# Designing an antibody Fv against a Bacteroidaceae sensor histidine kinase/response regulator

Target (possibly a single domain): MKLRGKLLGLTESDEVKLPEIKSNDSALMERVMRSIQENIANPDFSVESLAEAVGLSRVQLHRKLKELTGLPASDLIRNVRMKHAATLLKENKVNIAQVAYAVGYTNQTYFSTCFRKYWGVSPTDYIEKVSQ

Starting Fv (heavy chain H:, light chain L:, each numbered sequentially; target residues carry no prefix): VH: EVQLVESGGGLVQPGGSLRLSCAASGFSFSFYDMNWVRQAPGKGLEWVANIEFISGTTYYVDSVRGRFTISRDNAKNSLYLQMNSLRAEDTAVYYCARQLLFFLSPGSYYFDYWGQGTLVTVSS VL: DIQMTQSPSTLSASVGDRVTITCRASQSINNPLAWYQQKPRKAPKLLIYKTSSLQSGVPSRFSGSGSGTEFTLTISSLQPDDFATYYCQQEYLFTITFGGGTKVEIK

Backbone model:
């Protein structure tokens, strides 16, 4: 039996309608984003933790975030971490290992792999581009 | 329906300053990355600046870095561009543009809604 | 930095013609590409995102393709509403770059 890419954490955007966050959904999205940002450095922060924090089951959270963002909750958490990592790298006040820990990674090599997957460049190359 | 309305354009002398505003409505402004894009008369499109909703991080085209500042006020659903040390080559129509949600995938940053623009003319 | 070169810069065509516009990146990146349509004194309108996906409300006569350094926009049967200037756009390292534009004119 084939393993499906979605079950391995790969997100296929061609199956997802382009999302739009309407004004009436802002309160939930505010709680979701606050919870992620407050826990961004915690390597144990999970989809289960996020669901508990916003008062939804894991299934309810998944369905709602797919509707609002087009993403599974795990991908949303990772994307927020990668965006924050880029901000810290641009500030250039701490080294790459310290950035990794600040956004919830326990391994710099794994962090750099994820960063490259998200941004298309290594953390080092990113710093060179944005430090001009 | 999504609306973006730019204002603050006008005639200014070289070395002068202007502040552009973009009033947003019809969507949850605070959850979108926002951009300024300009077009010199008879010329093509040039991206100017971006501000992220998550971190407030800003990015600029090299020609405006240090002279222009993009900012936002989510409570007022407003985007701004402070333009200092203006030069003749900054003469353009300036568009406010909403970026598609960054959630889709890395590198998929497209502008699905644009304002109608505000003209900035820098001349003596 | 990525430079985007569009060709041709100007194209004369008749209603019903098949039109192909090319956008070439100065280096190969894996990022997808967008196409915009702009009519005189109007804001640009998104046509194609993710290289080949049509934006809502865009007629099916528009199509996009490509990868690496070369991308194309095709209009299978040109209509009067399609006389406009077309721009490609790509993002690299959070720097957004447009092509120089292709003006499609009445022959």
């Amino acid at each position: 039996m084939k393993l499906r890419g979605k079950l391995l954490g790969l997100t296929e955007s061609d199956e997802v309608k382009l999302p739009e966050i309407k004004s009436n959904d802002s309160a939930l999205m505010e709680r979701v984003m606050r919870s992620i940002q407050e826990n961004i450095a915690n390597p144990d922060f999970s989809v289960e933790s996020l669901a508990e924090a916003v008062g939804l089951s894991r299934v309810q959270l998944h369905r709602k975030l797919k509707e609002l963002t087009g993403l599974p909750a795990s991908d949303l958490i990772r994307n927020v971490r990668m965006k924050h990592a880029a901000t810290l790298l641009k500030e250039n006040k701490v080294n790459i290992a310290q950035v990794a820990y600040a956004v919830g990674y326990t391994n710099q090599t794994y962090f750099s792999t994820c960063f490259r997957k998200y941004w298309g460049v290594s953390p080092t190359d990113y710093i060179e581009k944005v430090s001009q | 329906e999504v609306q973006l309305v730019e204002s603050g354009g006008g005639l200014v002398q070289p070395g002068g300053s202007l502040r552009l505003s973009c009033a947003a409505s019809g969507f949850s402004f605070s959850f979108y990355d926002m951009n300024w894009v300009r077009q010199a008369p008879g010329k093509g499109l040039e991206w100017v600046a971006n501000i992220e909703f998550i971190s407030g991080t800003t990015y600029y085209v090299d020609s405006v870095r240090g002279r222009f500042t993009i900012s936002r006020d989510n409570a007022k659903n407003s985007l701004y561009l402070q333009m200092n040390s203006l030069r003749a080559e900054d003469t353009a129509v300036y568009y406010c543009a909403r970026q598609l949600l960054f959630f889709l995938s890395p590198g998929s940053y497209y502008f699905d809604y644009w304002g109608q623009g505000t003209l900035v003319t820098v001349s003596s | 930095d990525i430079q985007m070169t569009q060709s041709p810069s100007t194209l004369s065509a008749s209603v019903g013609d098949r039109v192909t516009i090319t956008c070439r990146a100065s280096q190969s990146i894996n990022n997808p590409l967008a196409w915009y349509q702009q009519k005189p004194r109007k804001a640009p309108k998104l046509l194609i995102y993710k290289t080949s996906s049509l934006q809502s409300g865009v007629p099916s006569r528009f199509s996009g393709s490509g990868s690496g350094t070369e991308f194309t926009l095709t209009i299978s049967s040109l209509q009067p509403d399609d006389f406009a200037t077309y721009y490609c756009q790509q993002e690299y390292l959070f720097t957004i770059t447009f092509g120089g534009g292709t003006k499609v004119e009445i022959k």

All structures and binding changes here are computational predictions, not measurements.

## Step 1

What does H:F102D do in CDR-H3?

Result: It is expected to hurt badly. The phenylalanine has no stable target contact, and the aspartate variant cannot be placed reliably, so contacts leave the loss unexplained. The starting design remains the incumbent.

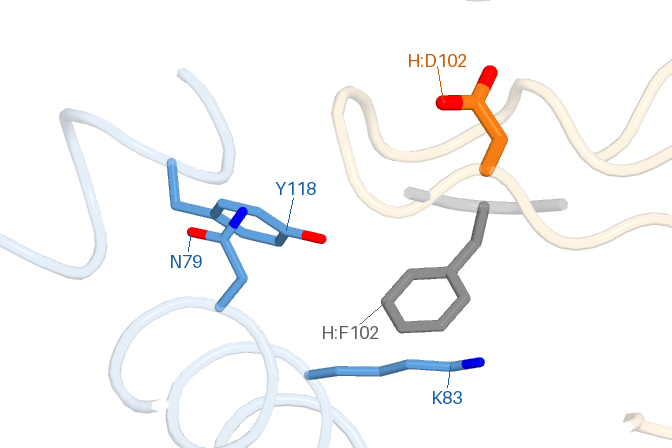
H:F102D near N79, K83 and Y118, with the old side chain gray, the new one orange and target residues blue. In every panel, a dashed line is a polar contact in that particular model; the text follows the consensus of the predictions, so the two can differ.

## Step 2

How does H:F27V fare in CDR-H1?

Result: It is predicted to be deleterious and is dropped. The phenylalanine only grazes E20, but with valine the pose moves and neighboring H:S28 loses its hydrogen bonds to S26 and the I21 backbone. The ring may support the loop's shape.

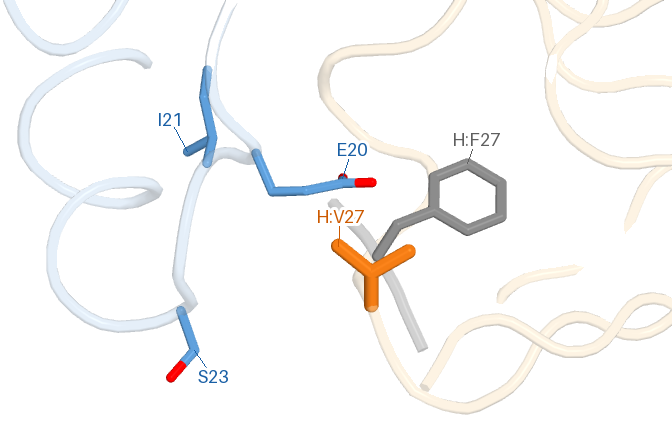
H:F27V beside E20, I21 and S23.

## Step 3

What about H:F103I with H:D112G?

Result: The pair is expected to help and becomes the incumbent. In CDR-H3, isoleucine keeps the ring's contact with L71 and trades T69 for N79; position 112 has no steady contact either way. The Fv shifts, bringing H:F102 and H:Y32 against I21. Improved hydrophobic seating is plausible, but neither replacement can be credited alone.

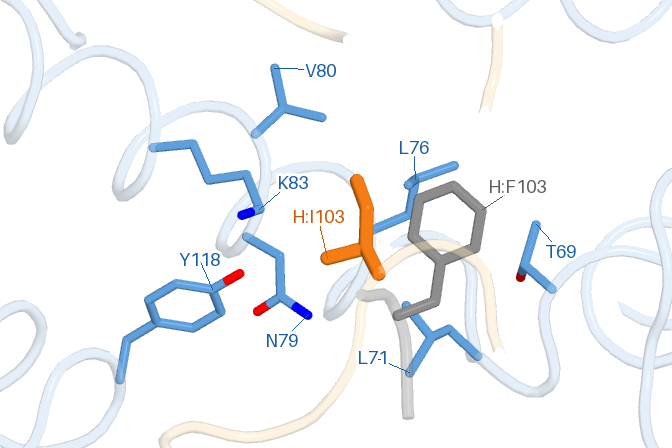
H:F103I among T69, L71, L76 and N79.

## Step 4

What follows from H:L104P in CDR-H3?

Result: It is predicted to be beneficial and is carried forward. Leucine brushes N79 and Y118, while proline brushes K83 and Y118. Elsewhere, H:Y59 gains K90 and H:I54 loses M33. Such light contacts explain little; proline may steady the loop by restricting its backbone.

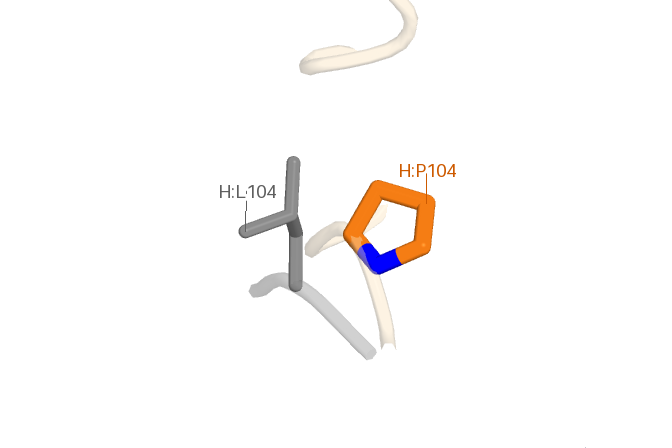
H:L104P, with no target residue close enough to draw.

## Step 5

How do H:E52D and H:S55F affect CDR-H2?

Result: They are expected to help, and both join the incumbent. Position 52 gives up a faint contact with K83. Position 55 exchanges a hydrogen bond to T87 for a ring lying against V80, K83 and H84, while H:I54 gains M33 and Q37. Covering more helical surface may explain the gain, though neither replacement is tested separately.

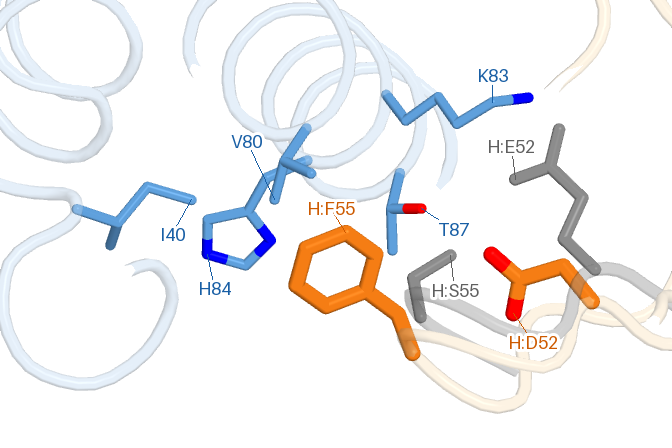
H:S55F and H:E52D near V80, K83, H84 and T87.

## Step 6

What happens with H:F31L and H:Y59S?

Result: The prediction is deleterious, so the incumbent stands. In CDR-H1, leucine retains I21, M29 and E30 but loses S26, and two nearby hydrogen bonds to the I21 backbone disappear. In CDR-H2, serine scarcely reaches K90, where tyrosine rests. Either smaller side chain could be responsible.

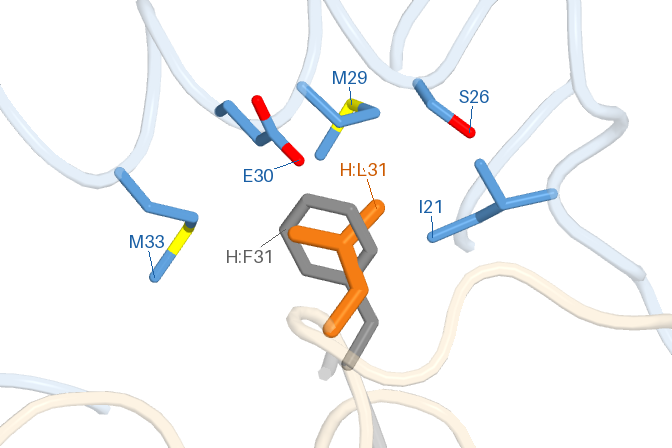
H:F31L facing I21, S26, M29 and E30.

## Step 7

What comes of H:S28I with H:Y32W?

Result: This CDR-H1 pair is predicted to be neutral and is not kept. Isoleucine replaces serine's hydrogen bonds to I21 and S26 with nonpolar contact. Tryptophan loses tyrosine's bond to the I21 backbone and just grazes E20. New contacts from H:I103 to M33 and N79 may compensate.

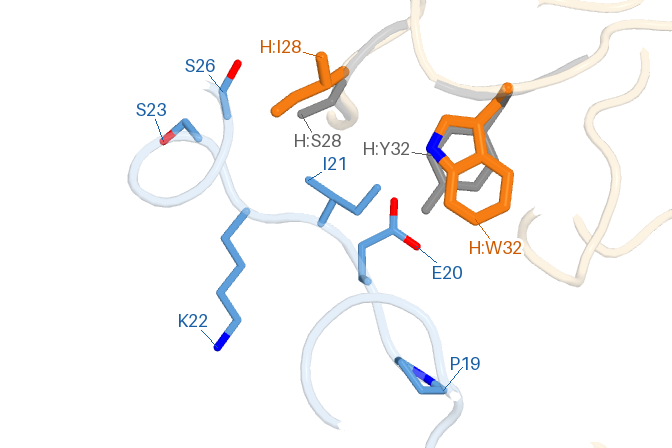
H:S28I and H:Y32W beside E20, I21 and S26.

## Step 8

How about H:F31G with H:Y32R?

Result: A large deleterious effect is predicted, and both are discarded. Glycine abandons the ring's patch on I21, S26, M29 and E30, and arginine loses tyrosine's backbone hydrogen bond. H:L100 and H:F102 also lose L18 and I21, respectively, suggesting a wider loosening along the target's N-terminal loop.

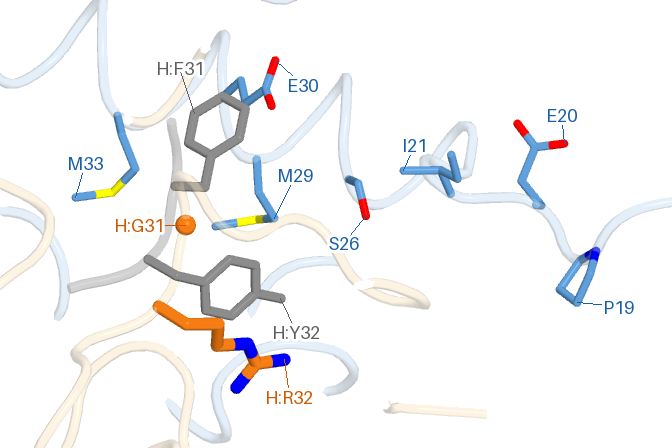
H:F31G and H:Y32R near I21, S26, M29 and E30.

## Step 9

What do H:Y59H and L:F94Y change?

Result: They are expected to make little difference, leaving the incumbent in place. Histidine rests against K90 as tyrosine does. In CDR-L3, the new tyrosine keeps W119 and hydrogen-bonds to K83 but loses A86 and Y126, possibly an even trade.

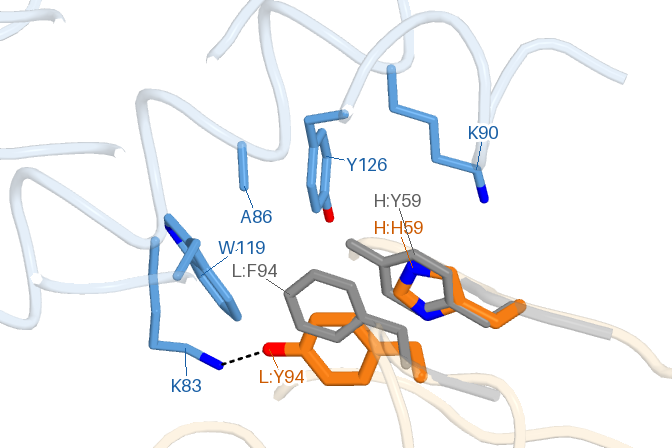
L:F94Y and H:Y59H with K83, A86, K90, W119 and Y126.

## Step 10

Where do H:L101P and L:Y49F lead?

Result: They are expected to hurt and are set aside. Proline removes a marginal CDR-H3 contact with L18, while the framework phenylalanine keeps L18 and adds V16. New hydrogen bonds reach E15, V16 and E20, although H:S28 loses one to I21. These contacts do not explain the decline; proline might distort this part of the loop.

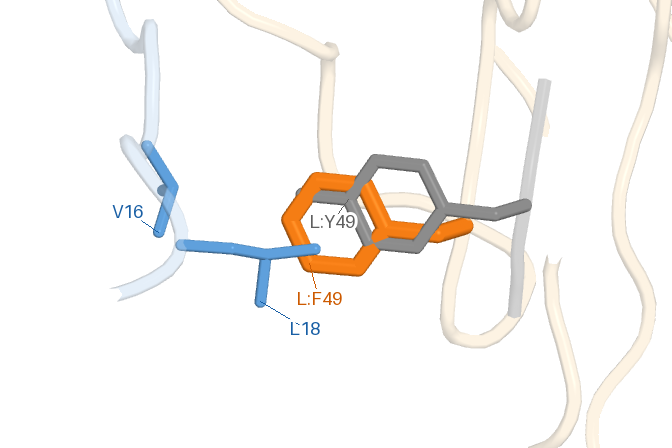
L:Y49F beside V16 and L18.

## Step 11

What does H:Y59W do alone?

Result: The predicted effect is neutral, so tyrosine stays. Tryptophan preserves the K90 contact and extends to V130. This site apparently accommodates a larger ring without rewarding it.

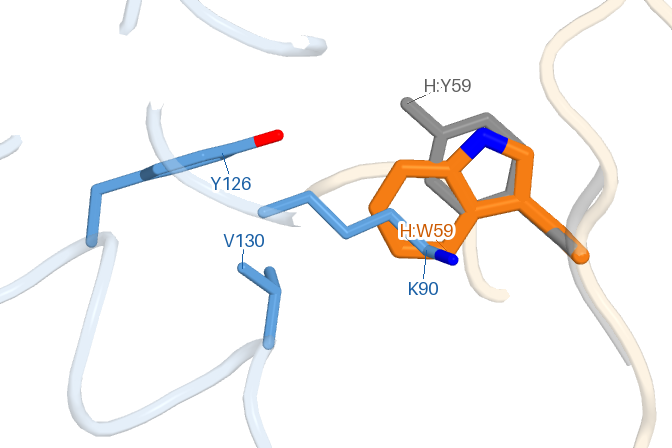
H:Y59W near K90, Y126 and V130.

## Step 12

How does L:F94R compare?

Result: It is predicted to be neutral and is not adopted. Arginine loses A86 and Y126 and brings positive charge near K83, normally an unfavorable arrangement. Its long side chain still lies against W119, which may be the contact that counts here.

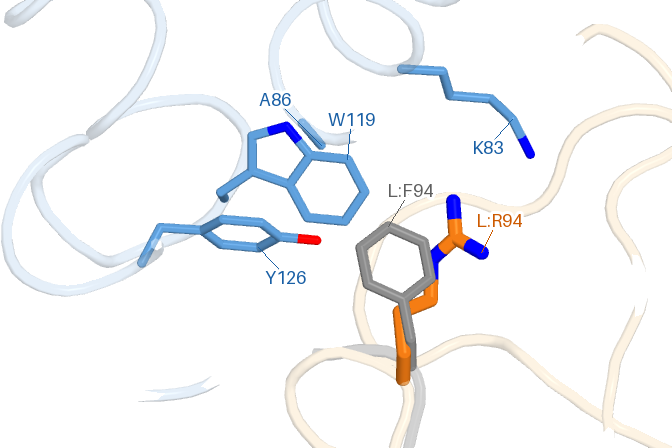
L:F94R among K83, A86, W119 and Y126.

## Step 13

What about H:F102L with L:F94L?

Result: These are expected to hurt, so both phenylalanines remain. H:F102 now sits among I21, M29, M33, T69 and L76, whereas leucine reaches only I21 and T69, probably underfilling this largely hydrophobic pocket. The light-chain leucine loses all steady contact, including W119. Either loss could matter.

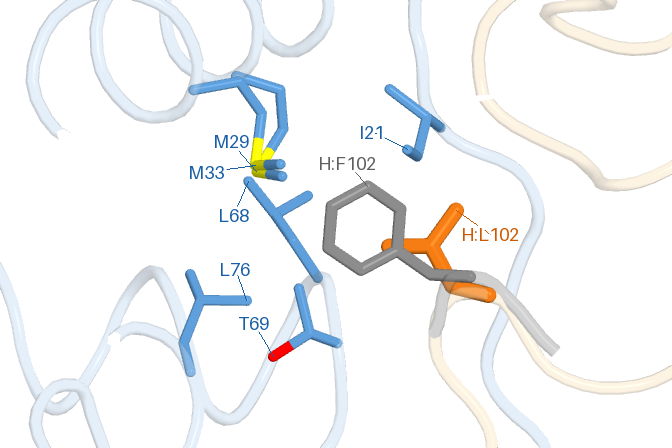
H:F102L among I21, M29, M33, T69 and L76.

## Step 14

What effect does H:T58S have in CDR-H2?

Result: It is predicted to be neutral, and threonine is retained. A hydrogen bond from this residue's backbone to K90 fades to a glancing contact, suggesting that the bond contributes little.

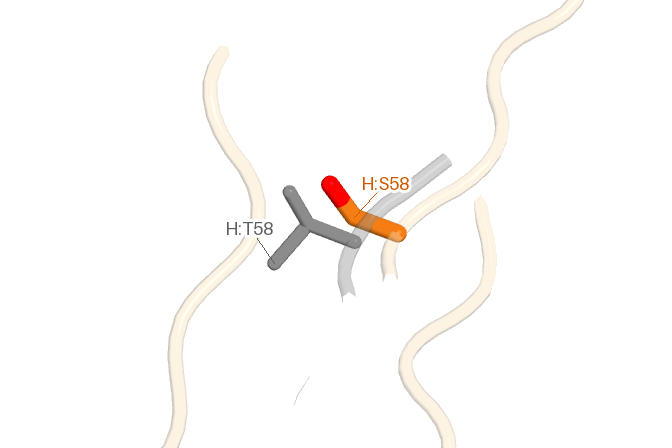
H:T58S, with no target residue within drawing range.

## Step 15

How do H:Y59E and L:L93W fare?

Result: The combination is predicted to be deleterious and is dropped. Glutamate replaces ring contact with a salt bridge to K90. In CDR-L3, tryptophan keeps leucine's contacts with V121, Y126 and K129 but loses W119. H:I54, H:T57 and L:Y92 also shed contacts, so the new charge pair may not offset a poorer fit.

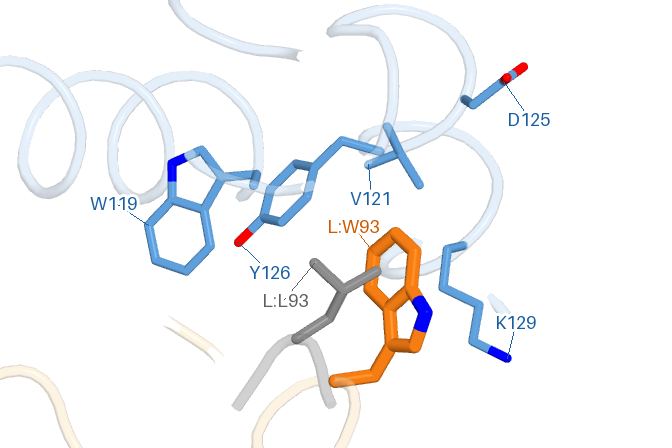
L:L93W near W119, V121, Y126 and K129.

## Step 16

What happens with H:Y59K and L:Y49T?

Result: They are expected to hurt, and the incumbent is unchanged. Lysine loses tyrosine's contact with K90, perhaps through charge repulsion, while the short threonine no longer reaches L18. Their separate contributions are unknown.

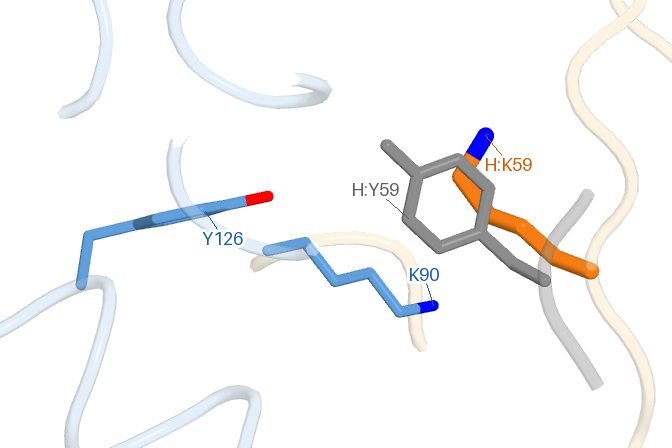
H:Y59K near K90 and Y126.

## What this target wants from a binder

The best design carries H:E52D, H:S55F, H:F103I, H:L104P and H:D112G. It has a confidently modelled interface and is predicted to bind far better than the start.

Final sequence: VH: EVQLVESGGGLVQPGGSLRLSCAASGFSFSFYDMNWVRQAPGKGLEWVANIDFIFGTTYYVDSVRGRFTISRDNAKNSLYLQMNSLRAEDTAVYYCARQLLFIPSPGSYYFGYWGQGTLVTVSS VL: DIQMTQSPSTLSASVGDRVTITCRASQSINNPLAWYQQKPRKAPKLLIYKTSSLQSGVPSRFSGSGSGTEFTLTISSLQPDDFATYYCQQEYLFTITFGGGTKVEIK

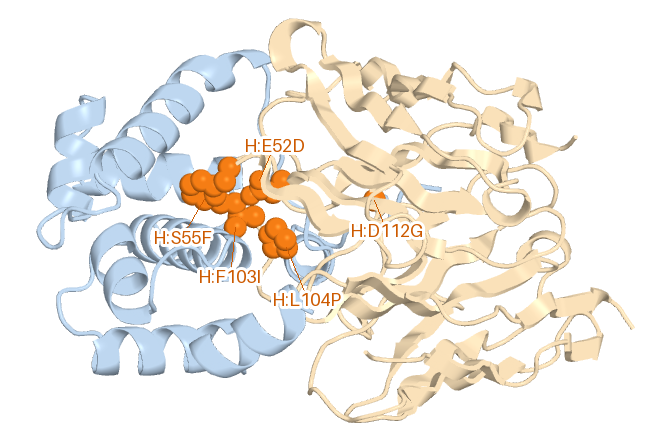
The final complex, with the target pale blue, the binder pale orange and changed side chains as orange spheres.

The predictions favor broad hydrophobic coverage, though paired replacements leave individual roles uncertain. Phenylalanines suit H:31 against I21, M29 and E30, H:102 in the pocket around M29, M33 and L76, and H:55 against V80, K83 and H84, with aliphatic H:I54 alongside. H:F27 and H:P104 may help through loop shape.

At the edges, the predictions favor rings at L:49 against L18 and H:59 against K90, leucine at L:93, and a side chain at L:94 that reaches W119, whether aromatic or arginine. The hydrogen bonds from H:S28, H:Y32 and H:T58 appear dispensable in some variants, while the salt bridge from H:R98 to E20 is untested.

The predictions argue against aspartate at H:102 and against shrinking the aromatics at H:27, H:31, H:102 or L:49. Pairs containing proline at H:101 or a charge at H:59 also fare worse, even when they add hydrogen bonds or a salt bridge.